Student: The target is acylphosphatase: MNQTKPVKKHVYISGRVQGVGFRSFLKSNAARIGINGWVKNLPDGRVEAVFAGEKEKVARILQLAKEGPAWARVDNIEEEDQPYKNDYNGFKIKF

The starting antibody Fv, numbered sequentially along its heavy (H:) and light (L:) chains, is: VH: EVQLVQSGAEVKKPGSSVKVSCKASGYTFSDGPLSWVRQAPGQGLEWMGVILLSKGLTNYAQKFQGRVTITADESTSTAYMELSSLRSEDTAVYYCARPDSWIETALDYWGQGTLVTVSS VL: NFMLTQPHSVSESPGKTVTISCTRSSGSIDDTFVQWYQQRPGSAPTTVIYEDNKRHSGVPDRFSGSIDSSSNSASLTISGLKTEDEADYYCQSIDESIIGMVFGGGTKLTVL

Predicted starting complex, target first:
């Protein structure tokens, strides 16, 4: 069993990413994998999210975000590391 | 101009199969999704399945799982829908349809429809 | 997976305004774009509204689409009704949980 320090990634997802079920896709997968954080749609057409958890689990949800749901086209994901503070209970869609 | 031209009407006996073709012209067929939608006489639109070649994905509505097969031939820009074990309630007009763009959620181009009649 | 529910029929007089509703049974209507199609007898459907509220090319601006998050529904509104608007109307969206499309049951619009 590998023990990894938890990480927190703040991301911006660009492309055809709104109106394609992206937020529900991420919430469902985050719950399955064990990722805390949130996701929301931005007025500029991007999806913004925070993924917090074990490093390997965060890498998995990031890979899923790069693929996106079936009707999405993901053009780019901007990632920023943030200090992990254990601030989230579960994964939520924000408005 | 994007066009979807379907094969002609068919009359089938119960228990047989039908294979409807849908030839695309006006852009590269392999880059976007294509759905099959049917409509029984006097009834609403019923989604049957989709093929998304760019993602290597074919998926079917649960109602048709096991009886429908959607395929495509990229060299001829033609999609096919095959429905097996036909019953009288499969009598319908069958449409192929696709979005204006490769990943959009709308169906902007529709074939003319293919009437399949299943007579007892 | 979810269903989209429409009234079976609506009617209104020429020049008036009609609204056709499309209610999503589970999950949020905001999660996926809603499209609206018009179908005249003997013809394939044609797109009227895409991405909730955008008019397809050539569609008159008296057609409009909207989303009401509080009722979990979409609406197609047709103002200044004309007899040529008499048709069947379908809402549609996608359902990622089944990697598929969902159509409403359709609404017959009669212009009296």
């Amino acid at each position: 069993m590998n023990q990894t320090k938890p990480v927190k990634k703040h991301v911006y997802i660009s492309g055809r990413v709104q109106g394609v079920g992206f937020r529900s896709f991420l919430k469902s997968n985050a719950a399955r994998i064990g990722i805390n954080g949130w996701v929301k749609n931005l007025p500029d057409g991007r999806v913004e999210a925070v993924f917090a958890g074990e490093k390997e689990k965060v890498a998995r949800i990031l890979q899923l975000a790069k693929e996106g749901p079936a009707w999405a086209r993901v053009d780019n994901i901007e990632e920023e590391d943030q200090p992990y503070k254990n601030d989230y209970n579960g994964f939520k869609i924000k408005f | 101009e994007v066009q979807l031209v379907q094969s002609g009407a068919e009359v089938k006996k119960p228990g047989s199969s039908v294979k409807v073709s849908c030839k695309a012209s006006g852009y590269t067929f392999s880059d976007g999704p294509l759905s099959w939608v049917r409509q029984a006489p006097g009834q609403g639109l019923e989604w049957m399945g989709v093929i998304l070649l760019s993602k290597g994905l074919t998926n079917y509505a649960q109602k048709f799982q096991g009886r429908v097969t959607i395929t495509a031939d990229e060299s001829t820009s033609t999609a096919y829908m095959e429905l097996s074990s036909l019953r009288s309630e499969d009598t319908a007009v069958y449409y192929c349809a696709r979005p204006d763009s490769w990943i959009e959620t709308a169906l902007d181009y529709w074939g003319q429809g293919t009437l399949v009649t299943v007579s007892s | 997976n979810f269903m989209l529910t429409q009234p079976h029929s609506v009617s209104e007089s020429p020049g008036k305004t009609v609204t056709i509703s499309c209610t999503r049974s589970s999950g949020s209507i905001d999660d996926t774009f809603v499209q609206w199609y018009q179908q005249r007898p003997g013809s394939a459907p044609t797109t009227v509204i895409y991405e909730d509220n955008k008019r397809h090319s050539g569609v008159p601006d008296r057609f409009s689409g909207s989303i009401d998050s509080s009722s979990n529904s979409a609406s197609l509104t047709i103002s200044g009704l004309k007899t040529e608007d008499e048709a069947d109307y379908y809402c549609q969206s996608i359902d990622e949980s089944i990697i598929g499309m969902v159509f409403g049951g359709g609404t017959k619009l009669t212009v009296l």

Tutor: All the structures and effects here are computed predictions of the interface, not measurements.

Student: What does L:Asp31Asn do in CDR-L1?

Tutor: It ranks far lower than the start. The aspartate lies against target Gly21, hydrogen-bonds to it backbone to backbone, and also bonds to Ser24 in a target helix. Asparagine is similar in size but neutral, which suggests that the charge matters. The mutant has no reliably predicted pose, however, so its contacts cannot confirm that.

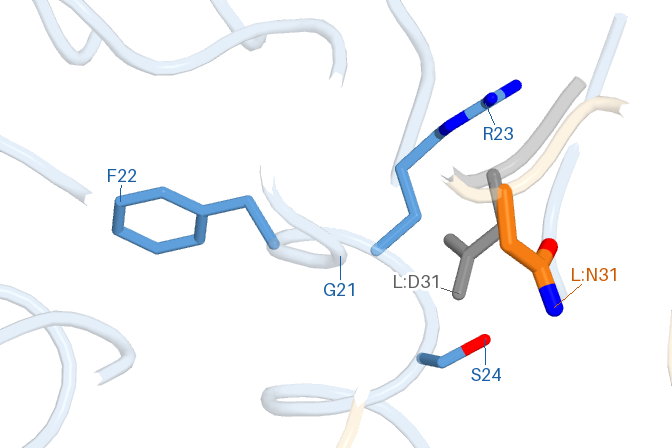
L:Asp31Asn overlaid on the earlier pose near target Gly21 to Ser24, with the old side chain gray, the new one orange and target residues blue. Throughout, dashed lines are the polar contacts of just the one model drawn; the text counts only contacts that most of the models share.

Student: And L:Ile94Thr, in CDR-L3?

Tutor: The calculation strongly disfavors it. Isoleucine rests against target Val20 and Trp71, both hydrophobic loop residues. With threonine, the complex cannot be placed with confidence. A shorter, more polar side chain probably covers this greasy patch poorly.

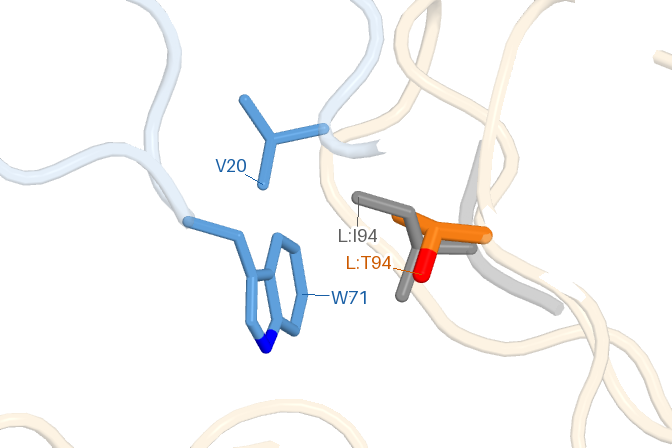
L:Ile94Thr overlaid on the earlier pose, beside target Val20 and Trp71.

Student: How does L:Phe33Ser fare?

Tutor: Computed binding goes down sharply. This CDR-L1 phenylalanine covers target Gln18 and Gly19, and its backbone hydrogen-bonds to that of Gly19. The serine mutant gives no trustworthy pose. Serine has the same backbone groups, so losing the ring's broad surface is the likelier cause.

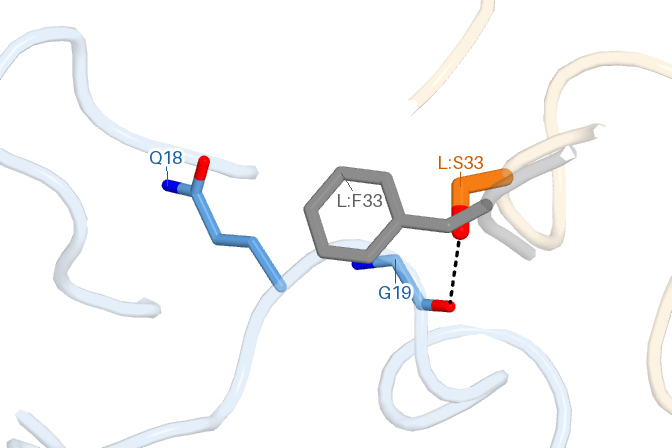
L:Phe33Ser with target Gln18 and Gly19.

Student: What about H:Glu104Gly, in CDR-H3?

Tutor: It ranks higher and becomes the running best. Glutamate leans on Arg16, in a target strand, and forms a salt bridge with it. Glycine only grazes Arg16 and target Trp71, but H:Val50 now meets Trp71. Glycine's small size and flexibility may let the heavy chain settle better, outweighing the lost charge pair.

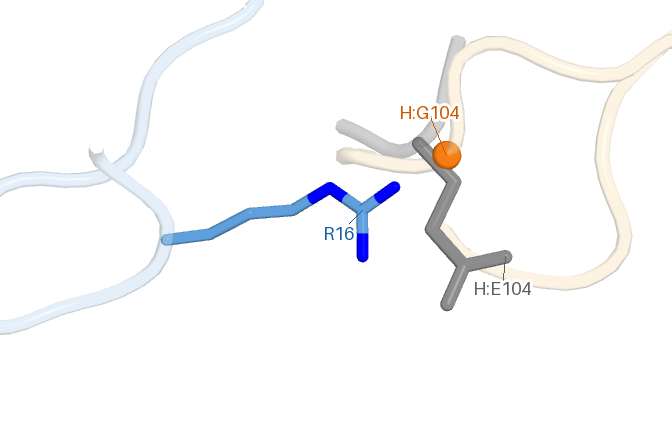
H:Glu104Gly next to target Arg16.

Student: With that glycine kept, what does H:Ser101Trp do?

Tutor: Computed binding goes up, making this double mutant the running best. Serine has no consistent contact with the target. Tryptophan lies against target Arg16 and Trp71 and makes backbone hydrogen bonds with target Arg16 and Arg73. A broad indole suits both aromatic neighbors and arginine's flat charged end. That apparently repays the loss of the L:Glu51 salt bridge to Arg16 and of the L:Ile94 contact with target Val20.

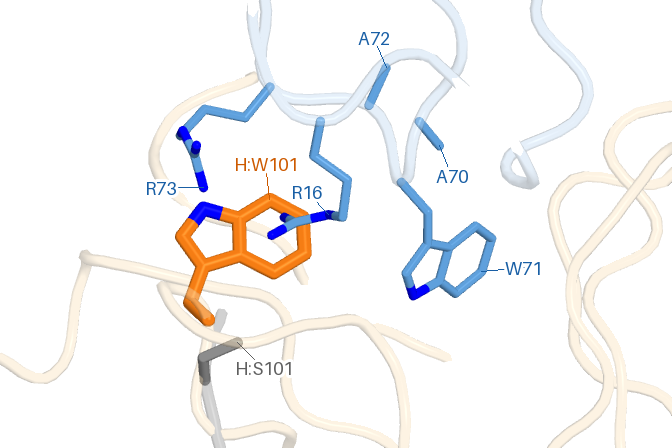
H:Ser101Trp among target Arg16, Ala70, Trp71, Ala72 and Arg73.

Student: What happens with H:Gly104Arg?

Tutor: It is disfavored, so glycine stays. Where glycine just brushes target Arg16, arginine makes a backbone hydrogen bond with target Trp71. H:Trp102 gains a backbone bond with Arg16, and the L:Glu51 and L:Ile94 contacts return. But H:Trp101 loses its bond with Arg16 and its packing against Arg16 and Trp71. The long side chain seems to unseat a more valuable neighbor.

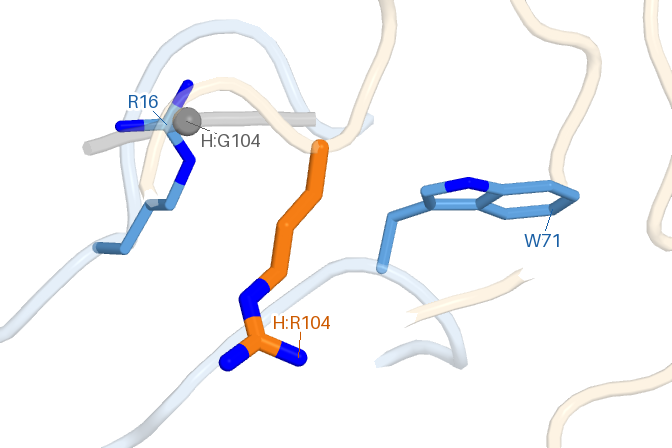
H:Gly104Arg with target Arg16 and Trp71.

Student: Where does L:Phe33Leu rank?

Tutor: Far below the running best. Leucine still touches target Gly19, but loses the backbone bond there and the contact with target Gln18. L:Thr32 also comes away from target Val20, although H:Leu52 reaches target Ala70. Taken with the serine result, this suggests that the site needs a flat ring and that hydrophobicity alone is not enough.

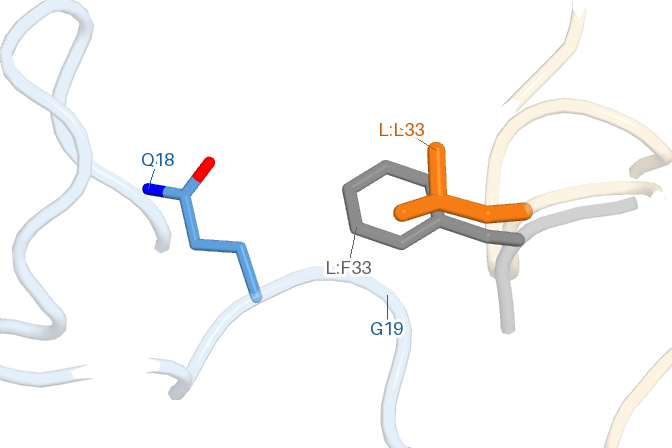
L:Phe33Leu beside target Gln18 and Gly19.

Student: And next door, L:Thr32His?

Tutor: That brings a large drop in computed binding. Threonine fits against target Gly19 and Val20, whereas histidine sits against target Gly21. L:Asp31 gains a salt bridge to target Arg23 and L:Ile94 regains Val20, but H:Lys55 loses its hydrogen bond to the backbone of target Ala70. The ring may be too bulky here, shifting the fit even in the heavy chain.

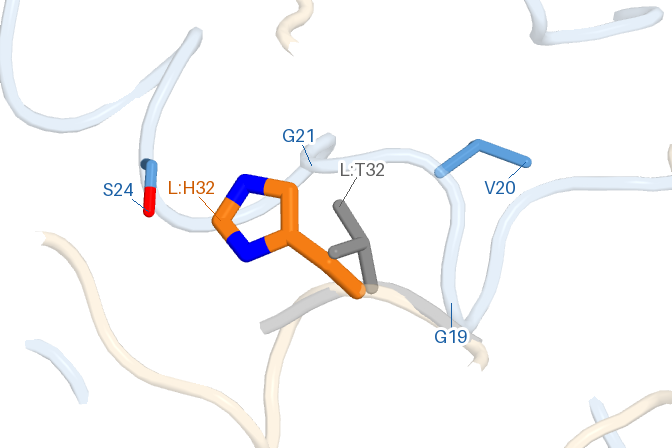
L:Thr32His near target Gly19, Val20, Gly21 and Ser24.

Student: What does the calculation make of L:Asp31Thr?

Tutor: It disfavors the mutation. Aspartate's hydrogen bonds with target Gly21 and Ser24 give way to faint contacts with target Gly19, Gly21 and Arg23, and L:Asp30 loses its backbone bond with Arg23. A carboxylate often suits the start of a helix, which could explain why both neutral replacements rank lower.

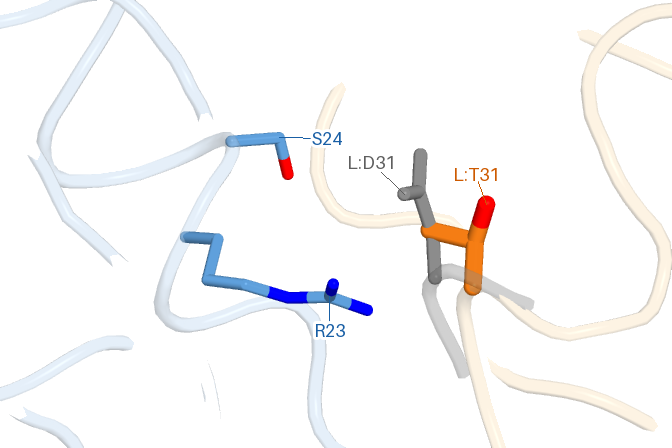
L:Asp31Thr with target Arg23 and Ser24.

Student: How about H:Thr105Trp, in CDR-H3?

Tutor: This mutant ranks much lower. In the running best, threonine nestles against target Arg16 and Trp71. Tryptophan leaves the prediction without a dependable arrangement of the complex. It plausibly overfills the space, since H:Trp101 already lies against the same target residues.

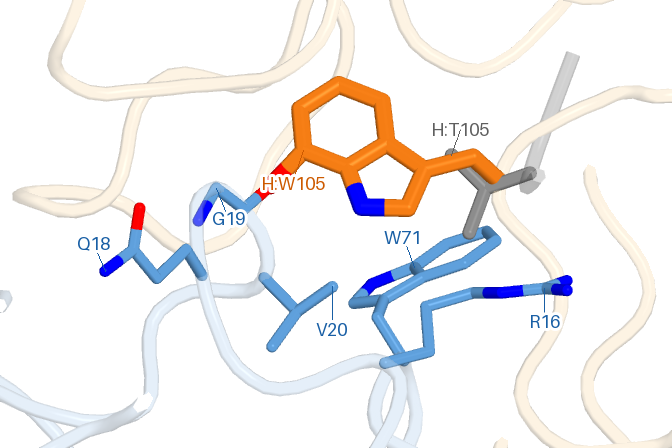
H:Thr105Trp near target Arg16, Gln18, Gly19, Val20 and Trp71.

Student: What is the effect of H:Val50Ile, in CDR-H2?

Tutor: Computed binding falls steeply. Both side chains contact target Trp71, and the change elsewhere is that H:Trp101 loses its backbone bond with target Arg73. The extra carbon may nudge a tightly fitted cluster, but the contacts do not fully explain so large an effect.

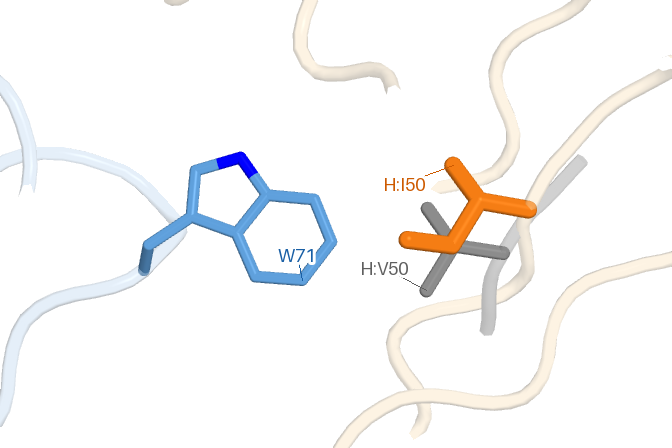
H:Val50Ile beside target Trp71.

Student: And H:Leu52Ile, in the same loop?

Tutor: The calculation favors it, and it joins H:Gly104 and H:Trp101 in the running best. Leucine hardly reaches target Ala70, while isoleucine sits against it. The two are isomers, so the gain probably comes from shape, with branching nearer the backbone putting hydrophobic surface where the small alanine can meet it.

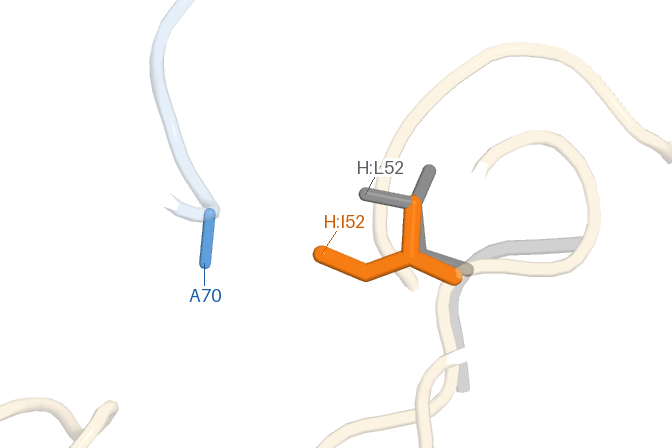
H:Leu52Ile next to target Ala70.

Student: What if H:Gly104Glu now restores the starting residue?

Tutor: It is strongly disfavored. Glutamate recovers its packing and salt bridge with target Arg16 and adds a backbone bond with target Trp71. L:Asp31 bonds to the backbone of target Gly21, and L:Ile94 meets target Val20. However, H:Trp101 loses its packing and bond with Arg16, and H:Pro33 leaves Trp71. Both glutamate and arginine disturb H:Trp101, which points to bulk or lost flexibility more than to the sign of the charge.

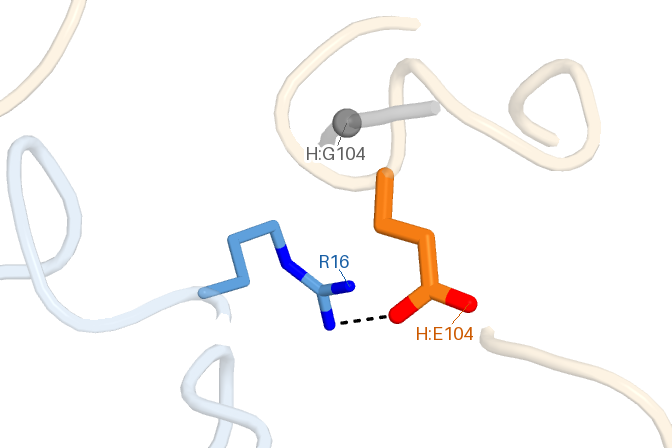
H:Gly104Glu with target Arg16.

Student: How does L:Thr32Asn compare?

Tutor: It ranks lower than the running best. Threonine's close fit with target Gly19 and Val20 becomes a glancing contact along Gly19, Val20 and Gly21. The longer, polar amide seems a poorer match for this stretch of loop.

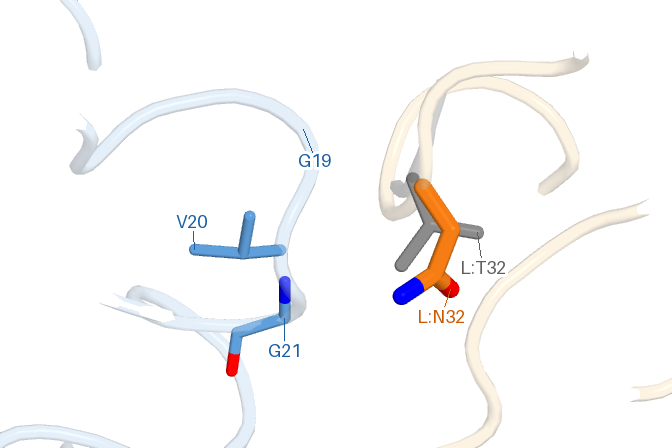
L:Thr32Asn beside target Gly19, Val20 and Gly21.

Student: What comes of L:Glu96Arg, in CDR-L3?

Tutor: Computed binding goes far down. Glutamate lies against target Pro69 and hydrogen-bonds to the backbone of target Ala70, while the arginine mutant has no convincing docked position. Arginine's side chain donates hydrogen bonds where glutamate's accepts them, so it probably cannot fill that role, and its length may add crowding.

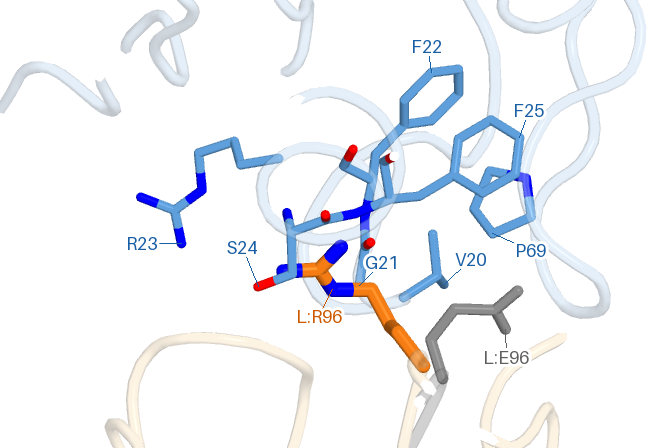
L:Glu96Arg overlaid on the earlier pose, near target Val20 to Phe25 and Pro69.

Student: And L:Glu96Asn?

Tutor: It is disfavored as well. Asparagine bonds to the backbone of target Val20 in place of the Pro69 and Ala70 contacts, and L:Asp31 gains a backbone bond with target Gly21. The shorter side chain presumably cannot reach glutamate's partners, and the new bonds do not seem to compensate.

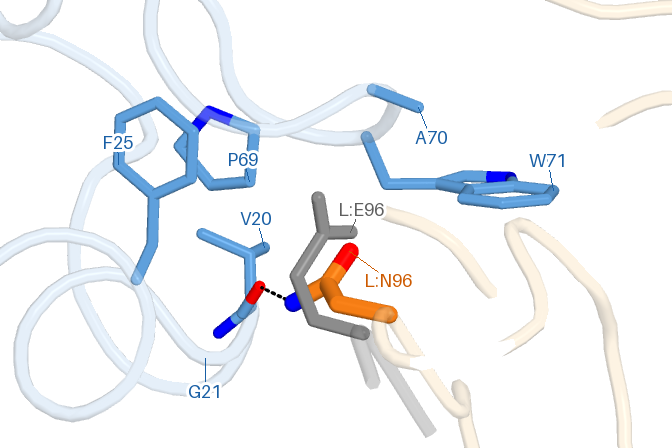
L:Glu96Asn among target Val20, Gly21, Phe25, Pro69, Ala70 and Trp71.

Student: What does L:Thr32Ser do?

Tutor: Computed binding is essentially unchanged, and the running best keeps threonine. Serine only skims target Gly19, Val20 and Gly21, while L:Asp31 gains a backbone bond with Gly21. Asparagine makes similarly light contacts yet ranks lower, so packing alone does not explain this. The neighbor's bond may compensate, or a small hydroxyl side chain may be all that is needed.

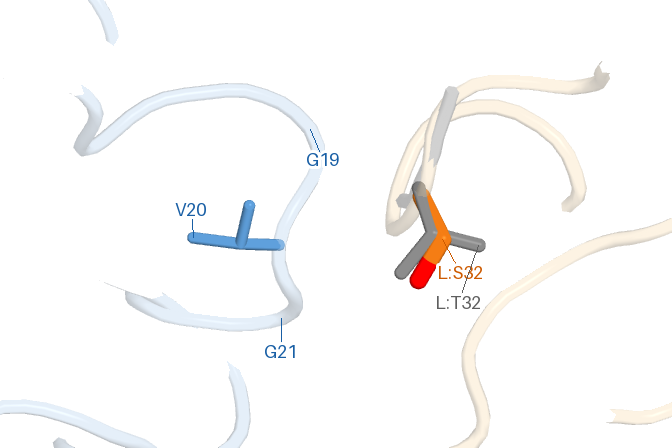
L:Thr32Ser with target Gly19, Val20 and Gly21.

Student: Which design is best overall?

Tutor: The one carrying H:Leu52Ile, H:Ser101Trp and H:Glu104Gly. It ranks far higher than the start, and its interface is predicted with confidence.

Its sequence is: VH: EVQLVQSGAEVKKPGSSVKVSCKASGYTFSDGPLSWVRQAPGQGLEWMGVIILSKGLTNYAQKFQGRVTITADESTSTAYMELSSLRSEDTAVYYCARPDWWIGTALDYWGQGTLVTVSS VL: NFMLTQPHSVSESPGKTVTISCTRSSGSIDDTFVQWYQQRPGSAPTTVIYEDNKRHSGVPDRFSGSIDSSSNSASLTISGLKTEDEADYYCQSIDESIIGMVFGGGTKLTVL

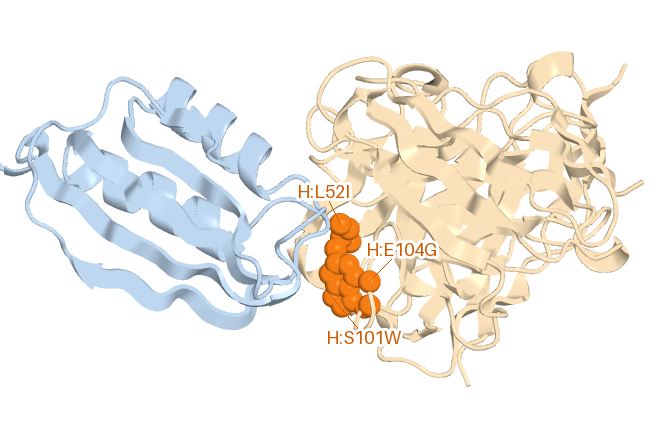
The whole final complex, with the target pale blue, the binder pale orange and the side chains that differ from the start as orange spheres.

Student: So what does this target want from a binder?

Tutor: The predictions favor a close, largely hydrophobic surround for target Trp71, supplied by H:Pro33, H:Val50, H:Trp101, H:Thr105, L:Ile94 and L:Met101. In CDR-H3 they favor tryptophan at H:101, which also engages target Arg16 and Arg73, together with glycine at H:104. Around target Ala70, they favor isoleucine at H:52, with H:Lys55 and L:Glu96 reaching the target backbone through hydrogen bonds.

Along target Gln18 to Ser24, the preferred residues are an aromatic phenylalanine at L:33, a small threonine or serine at L:32, and aspartate at L:31, although that aspartate's contacts vary between models.

The calculation disfavors extra bulk at H:50, H:104, H:105 and L:32, smaller side chains at L:33 and L:94, and loss of the acid at L:31 or L:96. It also disfavors gaining a salt bridge to target Arg16 at the cost of H:Trp101's contacts.